# Designing a minibinder against RsbW

The target is the serine/threonine-protein kinase RsbW from Azospirillaceae.

Target sequence: MAEIVLVLDSRLQEIAPLADRVDEFCGSYDLPPQFAFQFNICLEEVLTNIIQHGLGGRAGRAITVRVALEGPLVTAEVVDDAPAFDPLAFEEPDIDAELDEREIGGLGVHLLRGMMDEVSYARISGHNRLRFSKRLPD

Starting binder sequence: MKKKLSRRELLDAILYEMRDIDDLEEGRKLMEKIKSATTEELQEIYEEFEDEDAESVFKRLLQ

In silico complex, binder last:
């Protein structure tokens, strides 16, 4: 099992260095080249939602990101202390009406479903824990 | 002739087609386009995948 663990401040500026570390992790283990993109775009969307919506844009809160390779499975885990929010239980508003609207909530769940093989959420001891994983081919 | 999908279905389909992108900046720009698109615009994008590969469609979206 290989892993990286980062504790980020709740600031959007933390996302770029995280993306670099995920790139390095994926390269170090010769993961398929699209894995770095797939995990980074998901992490960016998840973290942006936590920081801006869950924490109200406030700095000073810790967000823990773990990325691990265990057997054929690459897993990302994000832990934050924002109010409970299960993005997998998010109900889409009825904006499928024919309005020419640009405001959309909740792209994170669609991105995770499009990119990842497994996604799960738990609320544990006052923290949100979101896990998403992708299986290596063969 | 082309299947009409809900916004949820369109988002799922389009974001799935993005899975083979390997340039994070390209992916970010596409996400912004998708976030701001109406359901009608997403339907048009979805229909283009039937006529072109995803790479070509995405390149045109970003101009």
């Amino acid at each position: 099992m290989a892993e990286i663990v980062l504790v980020l401040d709740s600031r959007l500026q933390e996302i770029a260095p995280l993306a670099d570390r995920v790139d390095e992790f994926c390269g170090s283990y010769d993961l398929p080249p699209q894995f770095a993109f797939q995990f980074n775009i998901c992490l960016e969307e998840v973290l942006t939602n936590i920081i801006q919506h869950g924490l109200g844009g406030r700095a000073g809160r810790a967000i823990t990101v773990r990325v691990a390779l265990e057997g054929p499975l690459v897993t990302a885990e994000v832990v934050d202390d924002a109010p409970a929010f299960d993005p997998l239980a998010f109900e889409e508003p009825d904006i499928d009406a024919e309005l020419d609207e640009r405001e959309i909530g909740g792209l994170g769940v669609h991105l995770l479903r499009g990119m990842m093989d497994e996604v799960s959420y738990a609320r544990i001891s006052g923290h949100n824990r979101l896990r998403f994983s992708k299986r290596l081919p063969d | 002739m082309k299947k009409k999908l809900s916004r949820r279905e369109l988002l799922d389909a389009i974001l799935y087609e993005m899975r083979d992108i390997d340039d994070l900046e390209e992916g970010r720009k596409l996400m912004e386009k998708i976030k701001s698109a109406t359901t009608e615009e997403l339907q048009e994008i979805y229909e283009e995948f039937e006529d072109e590969d995803a790479e070509s469609v995405f390149k045109r979206l970003l101009q």

All structures and outcomes here are model predictions, and none has been checked by experiment.

## The first helix and its lead-in loop

The starting design serves as the template, and the first candidate makes the substitution Ser6→Asn at a binder loop position with no steady target contact. The change is predicted to be tolerated, and the template stays. Asparagine finds no lasting partner either, so the interface probably gains and loses little.

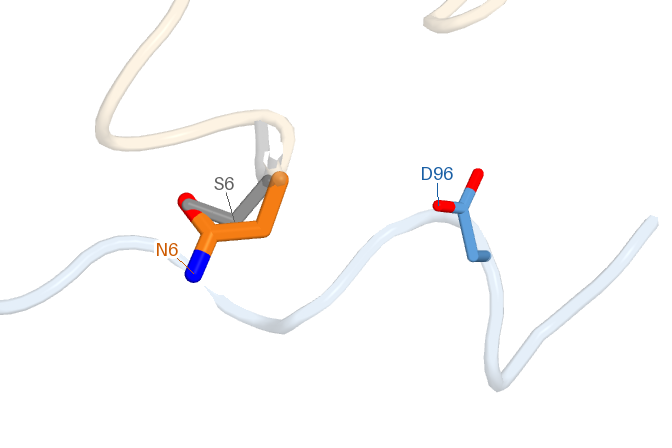
Ser6→Asn near the target's Asp96, with the old side chain in gray, the new one in orange and target residues in blue. Throughout, dashed lines are the polar contacts of just the one model drawn; a bond that most other predictions lack is treated as absent in the text.

Asp12→Tyr replaces a residue in the binder's first helix that hydrogen-bonds to the target's His110 and forms a salt bridge with its Arg113. This candidate is less likely to bind, by the model, and is dropped. Tyrosine rests against the target's Arg113 and Gly114 but makes neither polar interaction, suggesting that ring packing is a poor substitute for the carboxylate.

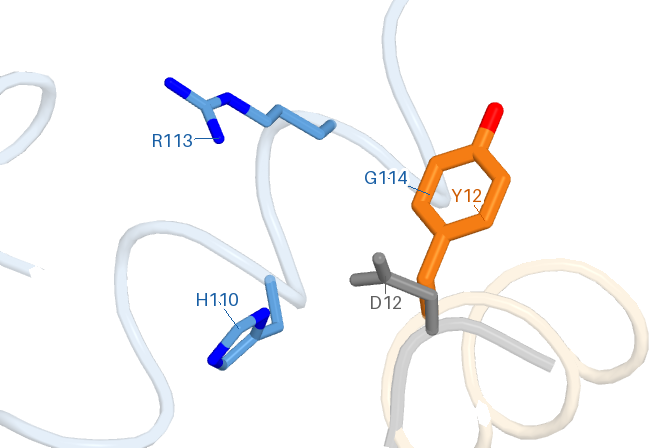
Asp12→Tyr with the target's His110, Arg113 and Gly114.

One turn along, Leu15→Val shortens a side chain that lies against the target's His110 and Leu111. The substitution is predicted to be advantageous, and this candidate becomes the template. Valine keeps both contacts, so its compact shape may simply fit better. Elsewhere, the binder's Arg8 is no longer close to the like charge of the target's Arg113, which may also help. The binder's Asp12 loses its salt bridge and Tyr16 its packing on the target's Gly114, so neither interaction appears essential.

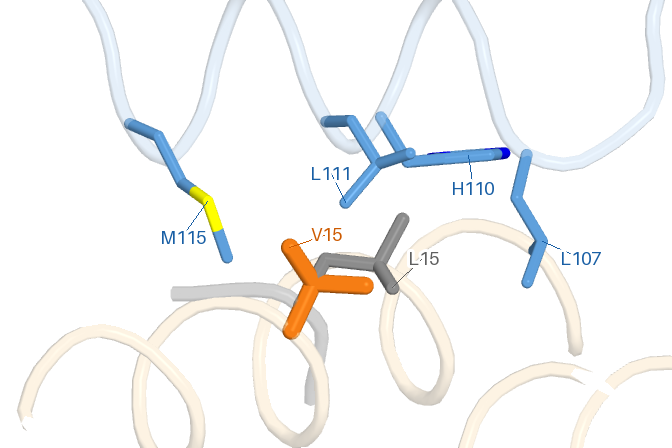
Leu15→Val with the target's Leu107, His110, Leu111 and Met115.

## Around the target's Phe37 and Leu107

Arg19→Ala/Asp23→Asn/Leu24→Met alters the binder's turn from its first helix into its second. Arg19 has a backbone hydrogen bond with the target's Gln38, Asp23 grazes the target's Phe37, and Leu24 packs against the target's Phe37, Asn40 and Ile41. The combination is predicted to be damaging and is set aside. All those contacts survive, so they do not explain the result. The binder's Arg8 is again near the target's Arg113, a possible repulsion, but no single substitution can be blamed.

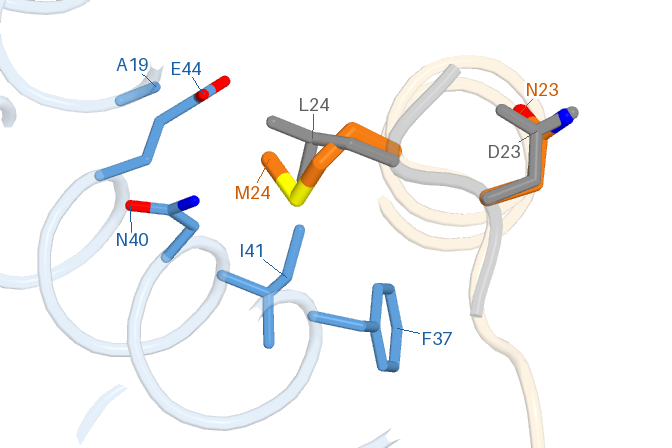
Leu24→Met and Asp23→Asn with the target's Ala19, Phe37, Asn40, Ile41 and Glu44.

In the first helix, Leu11→Phe enlarges a residue that sits on the target's Leu107 and His110. By the model, binding becomes less likely, so leucine stays. Phenylalanine reaches the same partners, but its binder neighbors rearrange: Val15 trades the target's His110 for Gly114, Asp12 packs on that histidine, and Met31 loses the target's Leu107. The ring may be too bulky for this shared patch.

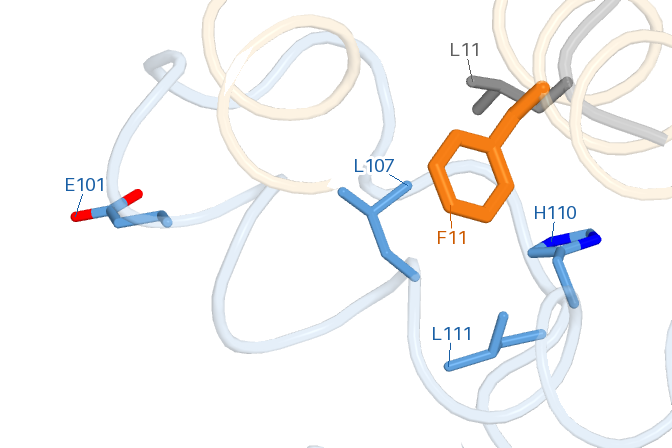
Leu11→Phe with the target's Glu101, Leu107, His110 and Leu111.

The next candidate carries Asp22→Glu/Leu24→Trp/Lys35→Ser. Asp22 touches the target's Pro33, and Leu24 covers its Phe37, Asn40 and Ile41. Lys35, in the second helix, forms a salt bridge with the target's Glu45 and leans on its Leu107. Together the substitutions are predicted to be severely damaging, and none is kept. Glutamate adds contact with the target's Gln34 and tryptophan with its Ala19, while serine keeps the packing but loses the salt bridge. The missing charge pair and crowding by tryptophan are both plausible causes, and this candidate cannot separate them.

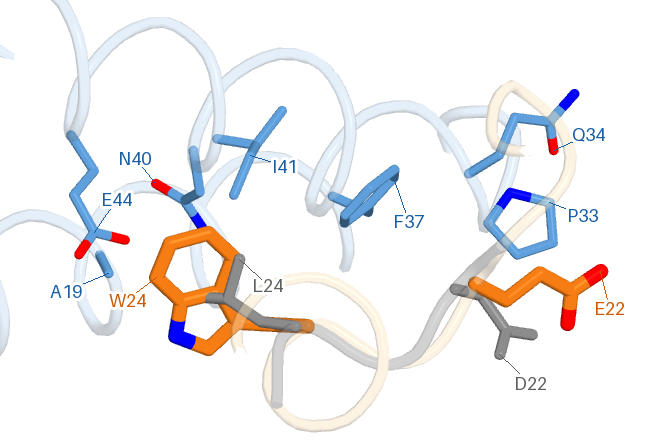
Leu24→Trp and Asp22→Glu with target residues including Pro33, Gln34, Phe37, Asn40 and Ile41.

Leu24→Met now appears alone, at the same site on the target's Phe37, Asn40 and Ile41. It is predicted to be tolerated, leaving the template unchanged. Methionine preserves all these contacts, as suits a flexible hydrophobic residue of similar size. The earlier setback with this substitution therefore probably involved Arg19→Ala, Asp23→Asn or the combination.

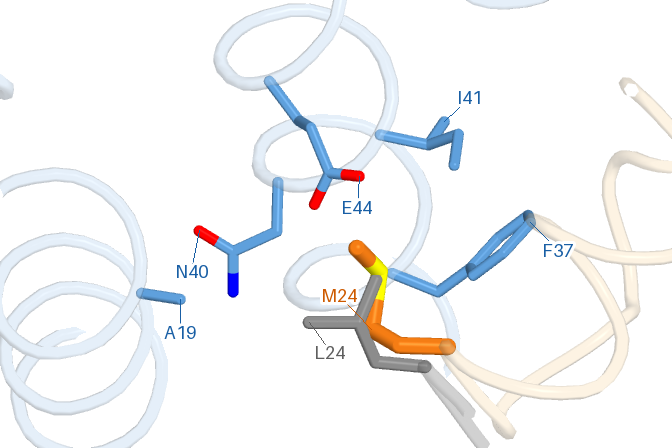
Leu24→Met with the target's Ala19, Phe37, Asn40, Ile41 and Glu44.

Lys35→Arg keeps the positive charge on the residue that pairs with the target's Glu45 and touches its Leu107. The model finds this candidate more likely to bind, and it becomes the template, carrying Val15 and Arg35. The partners are unchanged. Arginine's longer reach and flat guanidinium group may engage the carboxylate more effectively while the rest of the side chain still covers the leucine.

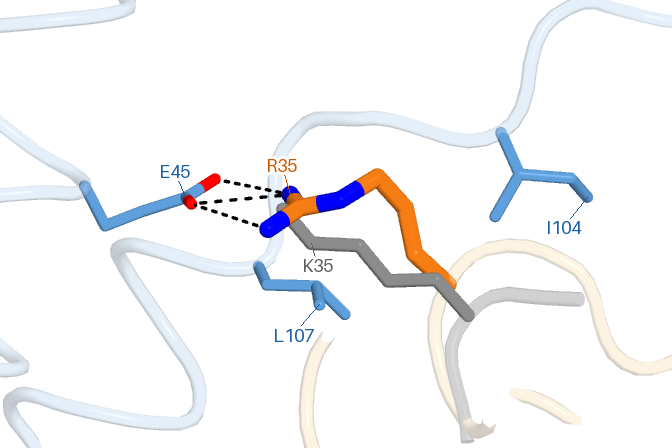
Lys35→Arg with the target's Glu45, Ile104 and Leu107.

## The rim and the connecting loop

Tyr16→Glu puts an acid at a first-helix position that now only brushes the target's Gly114. The predicted effect is neutral, and tyrosine is retained. Glutamate is just as peripheral. The binder's Arg19 gains a hydrogen bond to the backbone of the target's Gly114 but also approaches the positive charge of its Lys134, and the two effects may cancel.

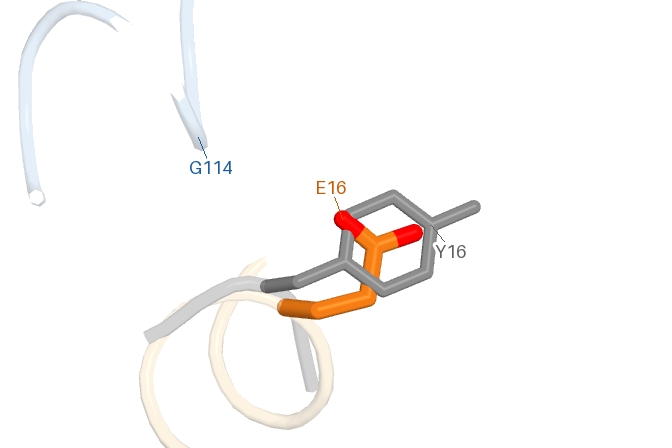
Tyr16→Glu with the target's Gly114.

Ser6→Asn/Ile21→Met/Leu61→Trp spans the binder. Only Ile21, in the connecting loop, has a steady partner, the target's Phe37; Leu61 lies in the fourth helix. The set is predicted to be advantageous, and all three substitutions enter the template. Methionine stays on the phenylalanine, while Asn6 and Trp61 make no lasting target contact. Methionine may fit the ring better, or tryptophan may support the binder's fold. Ser6→Asn was neutral on its own earlier, but neither of the others is isolated, so the credit remains unassigned.

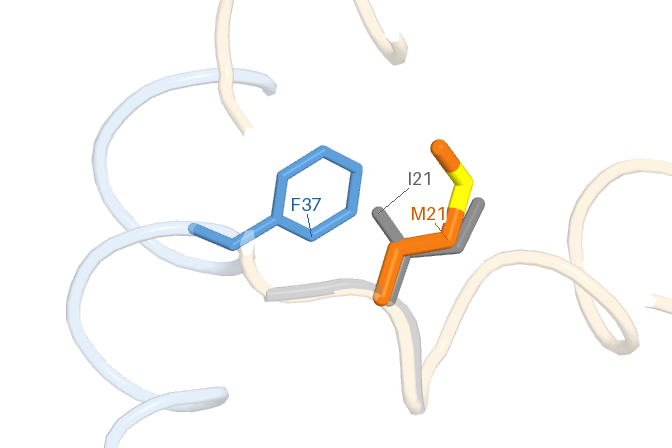
Ile21→Met with the target's Phe37.

Next door, Asp22→Ser removes a charge from the loop residue resting on the target's Pro33. The candidate is about as likely to bind as the template, by the model, and is not adopted. Serine only skims the target's Pro33 and Phe37, which suggests that the aspartate's packing contributes little.

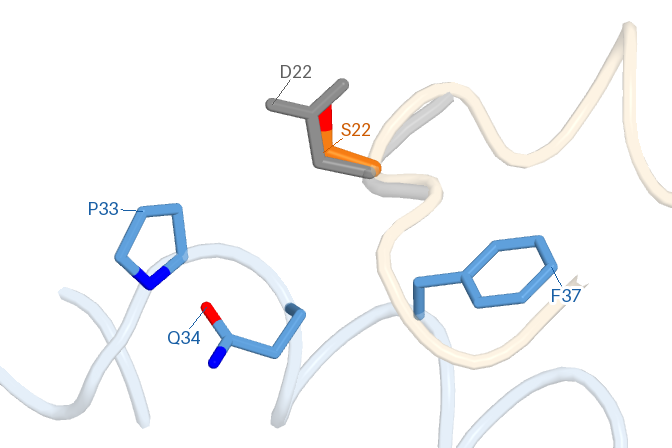
Asp22→Ser with the target's Pro33, Gln34 and Phe37.

## The second helix and positions away from the target

Met31→Val shortens a second-helix residue that spans the target's Ile41, Leu107 and Leu111. This is predicted to be tolerated, though methionine remains in the template. Valine no longer reaches the target's Leu111, and the binder's Leu11 and Arg35 both lose the target's Leu107. Valine's own hydrophobic contact with Ile41 and Leu107 may be enough to compensate.

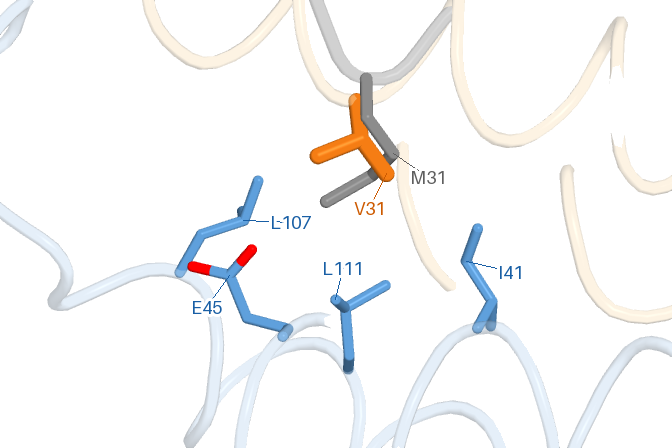
Met31→Val with the target's Ile41, Glu45, Leu107 and Leu111.

The adjacent Leu30→Ile exchanges isomers at a position with no steady target contact. The predicted chance of binding is essentially unchanged, and leucine stays. Isoleucine does not engage the target either. The binder's Asp22 loses its packing on the target's Pro33, another sign that this contact is dispensable.

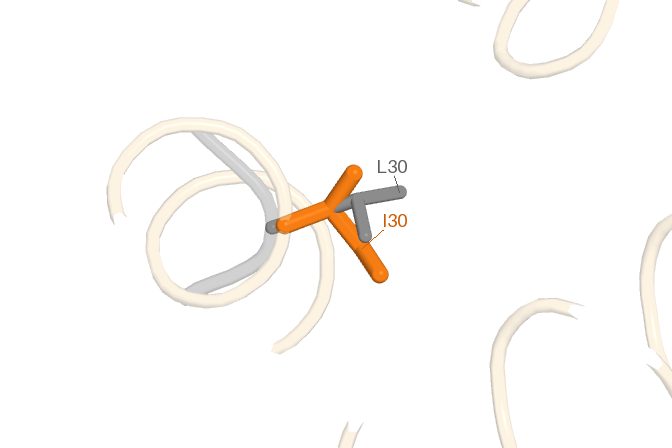
Leu30→Ile, with no target residue close enough to draw.

Ser56→Thr adds a methyl group in the binder's fourth helix, where serine has no lasting contact with the target. The model treats it as neutral, so the template stands. Threonine is equally uninvolved, and so conservative a change probably leaves the fold undisturbed.

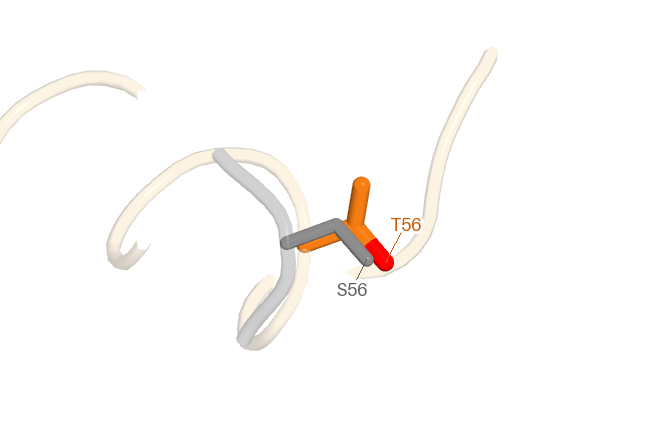
Ser56→Thr, with no target residue within drawing range.

## The edges and the hydrophobic center

Arg8→Ser/Asp22→Ser/Met31→Val trims three binder side chains. Arg8 packs on the target's His110, Asp22 on its Pro33, and Met31 on its Ile41, Leu107 and Leu111. Even together, the substitutions are predicted to be tolerated, but they are not carried forward. Ser8 grazes the target's Glu91 and His110, and Ser22 its Phe37. Val31 again gives up the target's Leu111, while the binder's Leu11 and Arg35 lose the target's Leu107. The remaining contacts apparently suffice.

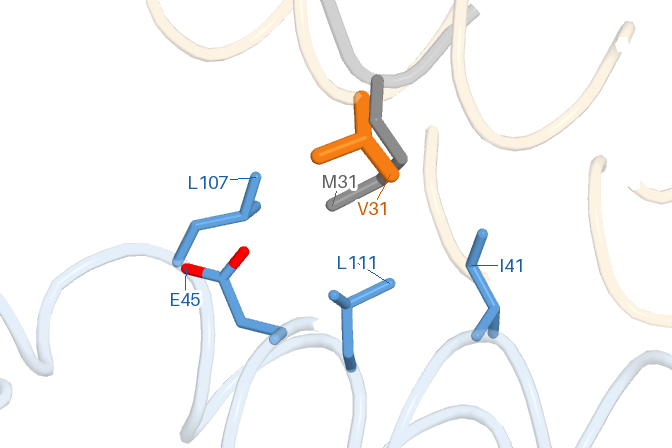
Met31→Val, from the combined candidate, with the target's Ile41, Glu45, Leu107 and Leu111.

Taken alone, Arg8→Ser removes the long, charged side chain lying against the target's His110. Binding is neither more nor less likely, by the model, and arginine is kept. Serine makes only glancing contact with the target's His110 and Arg113, so close packing from this position seems optional.

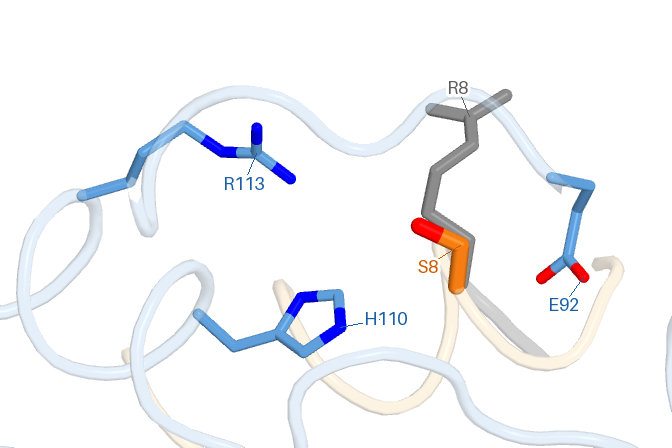
Arg8→Ser with the target's Glu92, His110 and Arg113.

Asn6→Ile makes the binder's lead-in loop more hydrophobic at a site without a steady partner. The prediction shows no real change, and asparagine remains. Isoleucine just reaches the target's Asp94, a charged residue that presumably offers it little.

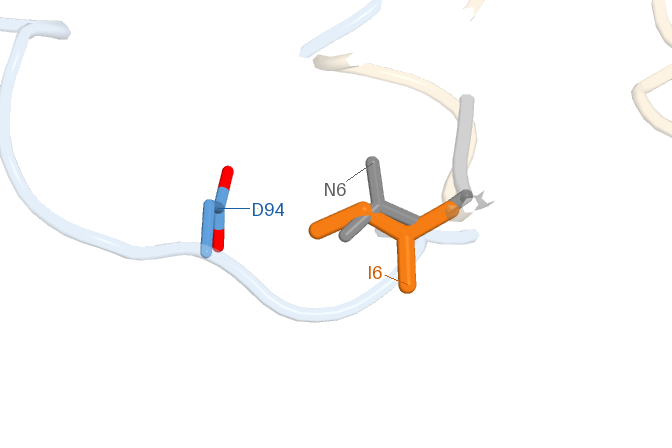
Asn6→Ile with the target's Asp94.

Asp20→Ile replaces an acid in the connecting loop that lightly touches the target's Gln34. It too is predicted to be tolerated and leaves the template as it is. Isoleucine makes the same faint contact, probably too slight for its chemistry to matter.

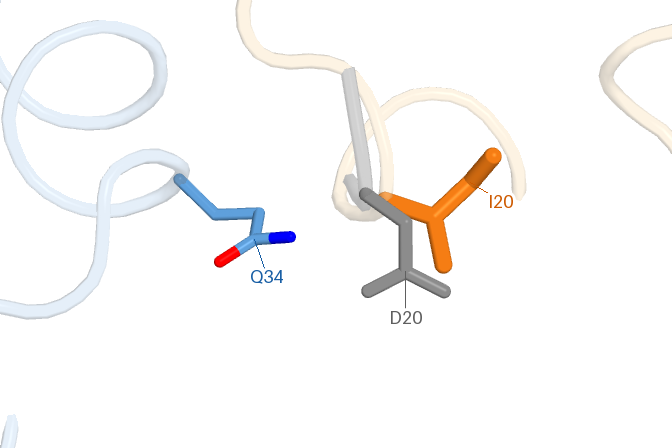
Asp20→Ile with the target's Gln34.

## What the predictions favor

The best design carries Ser6→Asn/Leu15→Val/Ile21→Met/Lys35→Arg/Leu61→Trp. By the model, it is far more likely to bind than the starting design, and its interface is predicted with confidence.

Final binder sequence: MKKKLNRRELLDAIVYEMRDMDDLEEGRKLMEKIRSATTEELQEIYEEFEDEDAESVFKRWLQ

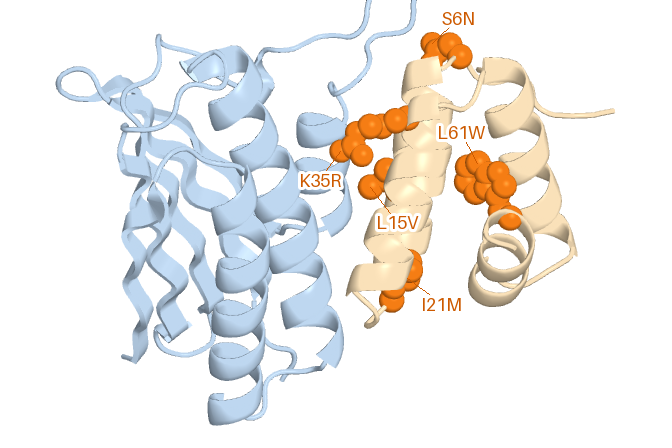
The final complex, with the target in pale blue, the binder in pale orange and side chains that differ from the start as orange spheres.

The predictions favor modestly sized hydrophobic side chains over the target's Leu107, His110 and Leu111, supplied by the binder's Leu11, Val15, Met31 and Ile34. Valine is preferred to leucine at position 15, and position 31 accepts methionine or valine. A second patch, around the target's Phe37 and Ile41, takes the binder's Met21 and either leucine or methionine at position 24.

Polar contacts frame this packing. The binder's Asp12 hydrogen-bonds to the target's His110, and its Arg19 has a backbone hydrogen bond with the target's Gln38. The target's Glu44 and Glu45 pair with the binder's Arg28 and Arg35, respectively. Arginine is favored over lysine at position 35, where it also has a backbone hydrogen bond with the target's Arg102. Binder positions 6, 8, 16, 20, 22, 30 and 56 tolerate the single substitutions tried.

The predictions argue against phenylalanine at binder position 11 and tyrosine at 12. Tryptophan at 24, loss of the positive charge at 35, and Arg19→Ala with Asp23→Asn also call for caution, although each appears only within a larger combination predicted to be damaging.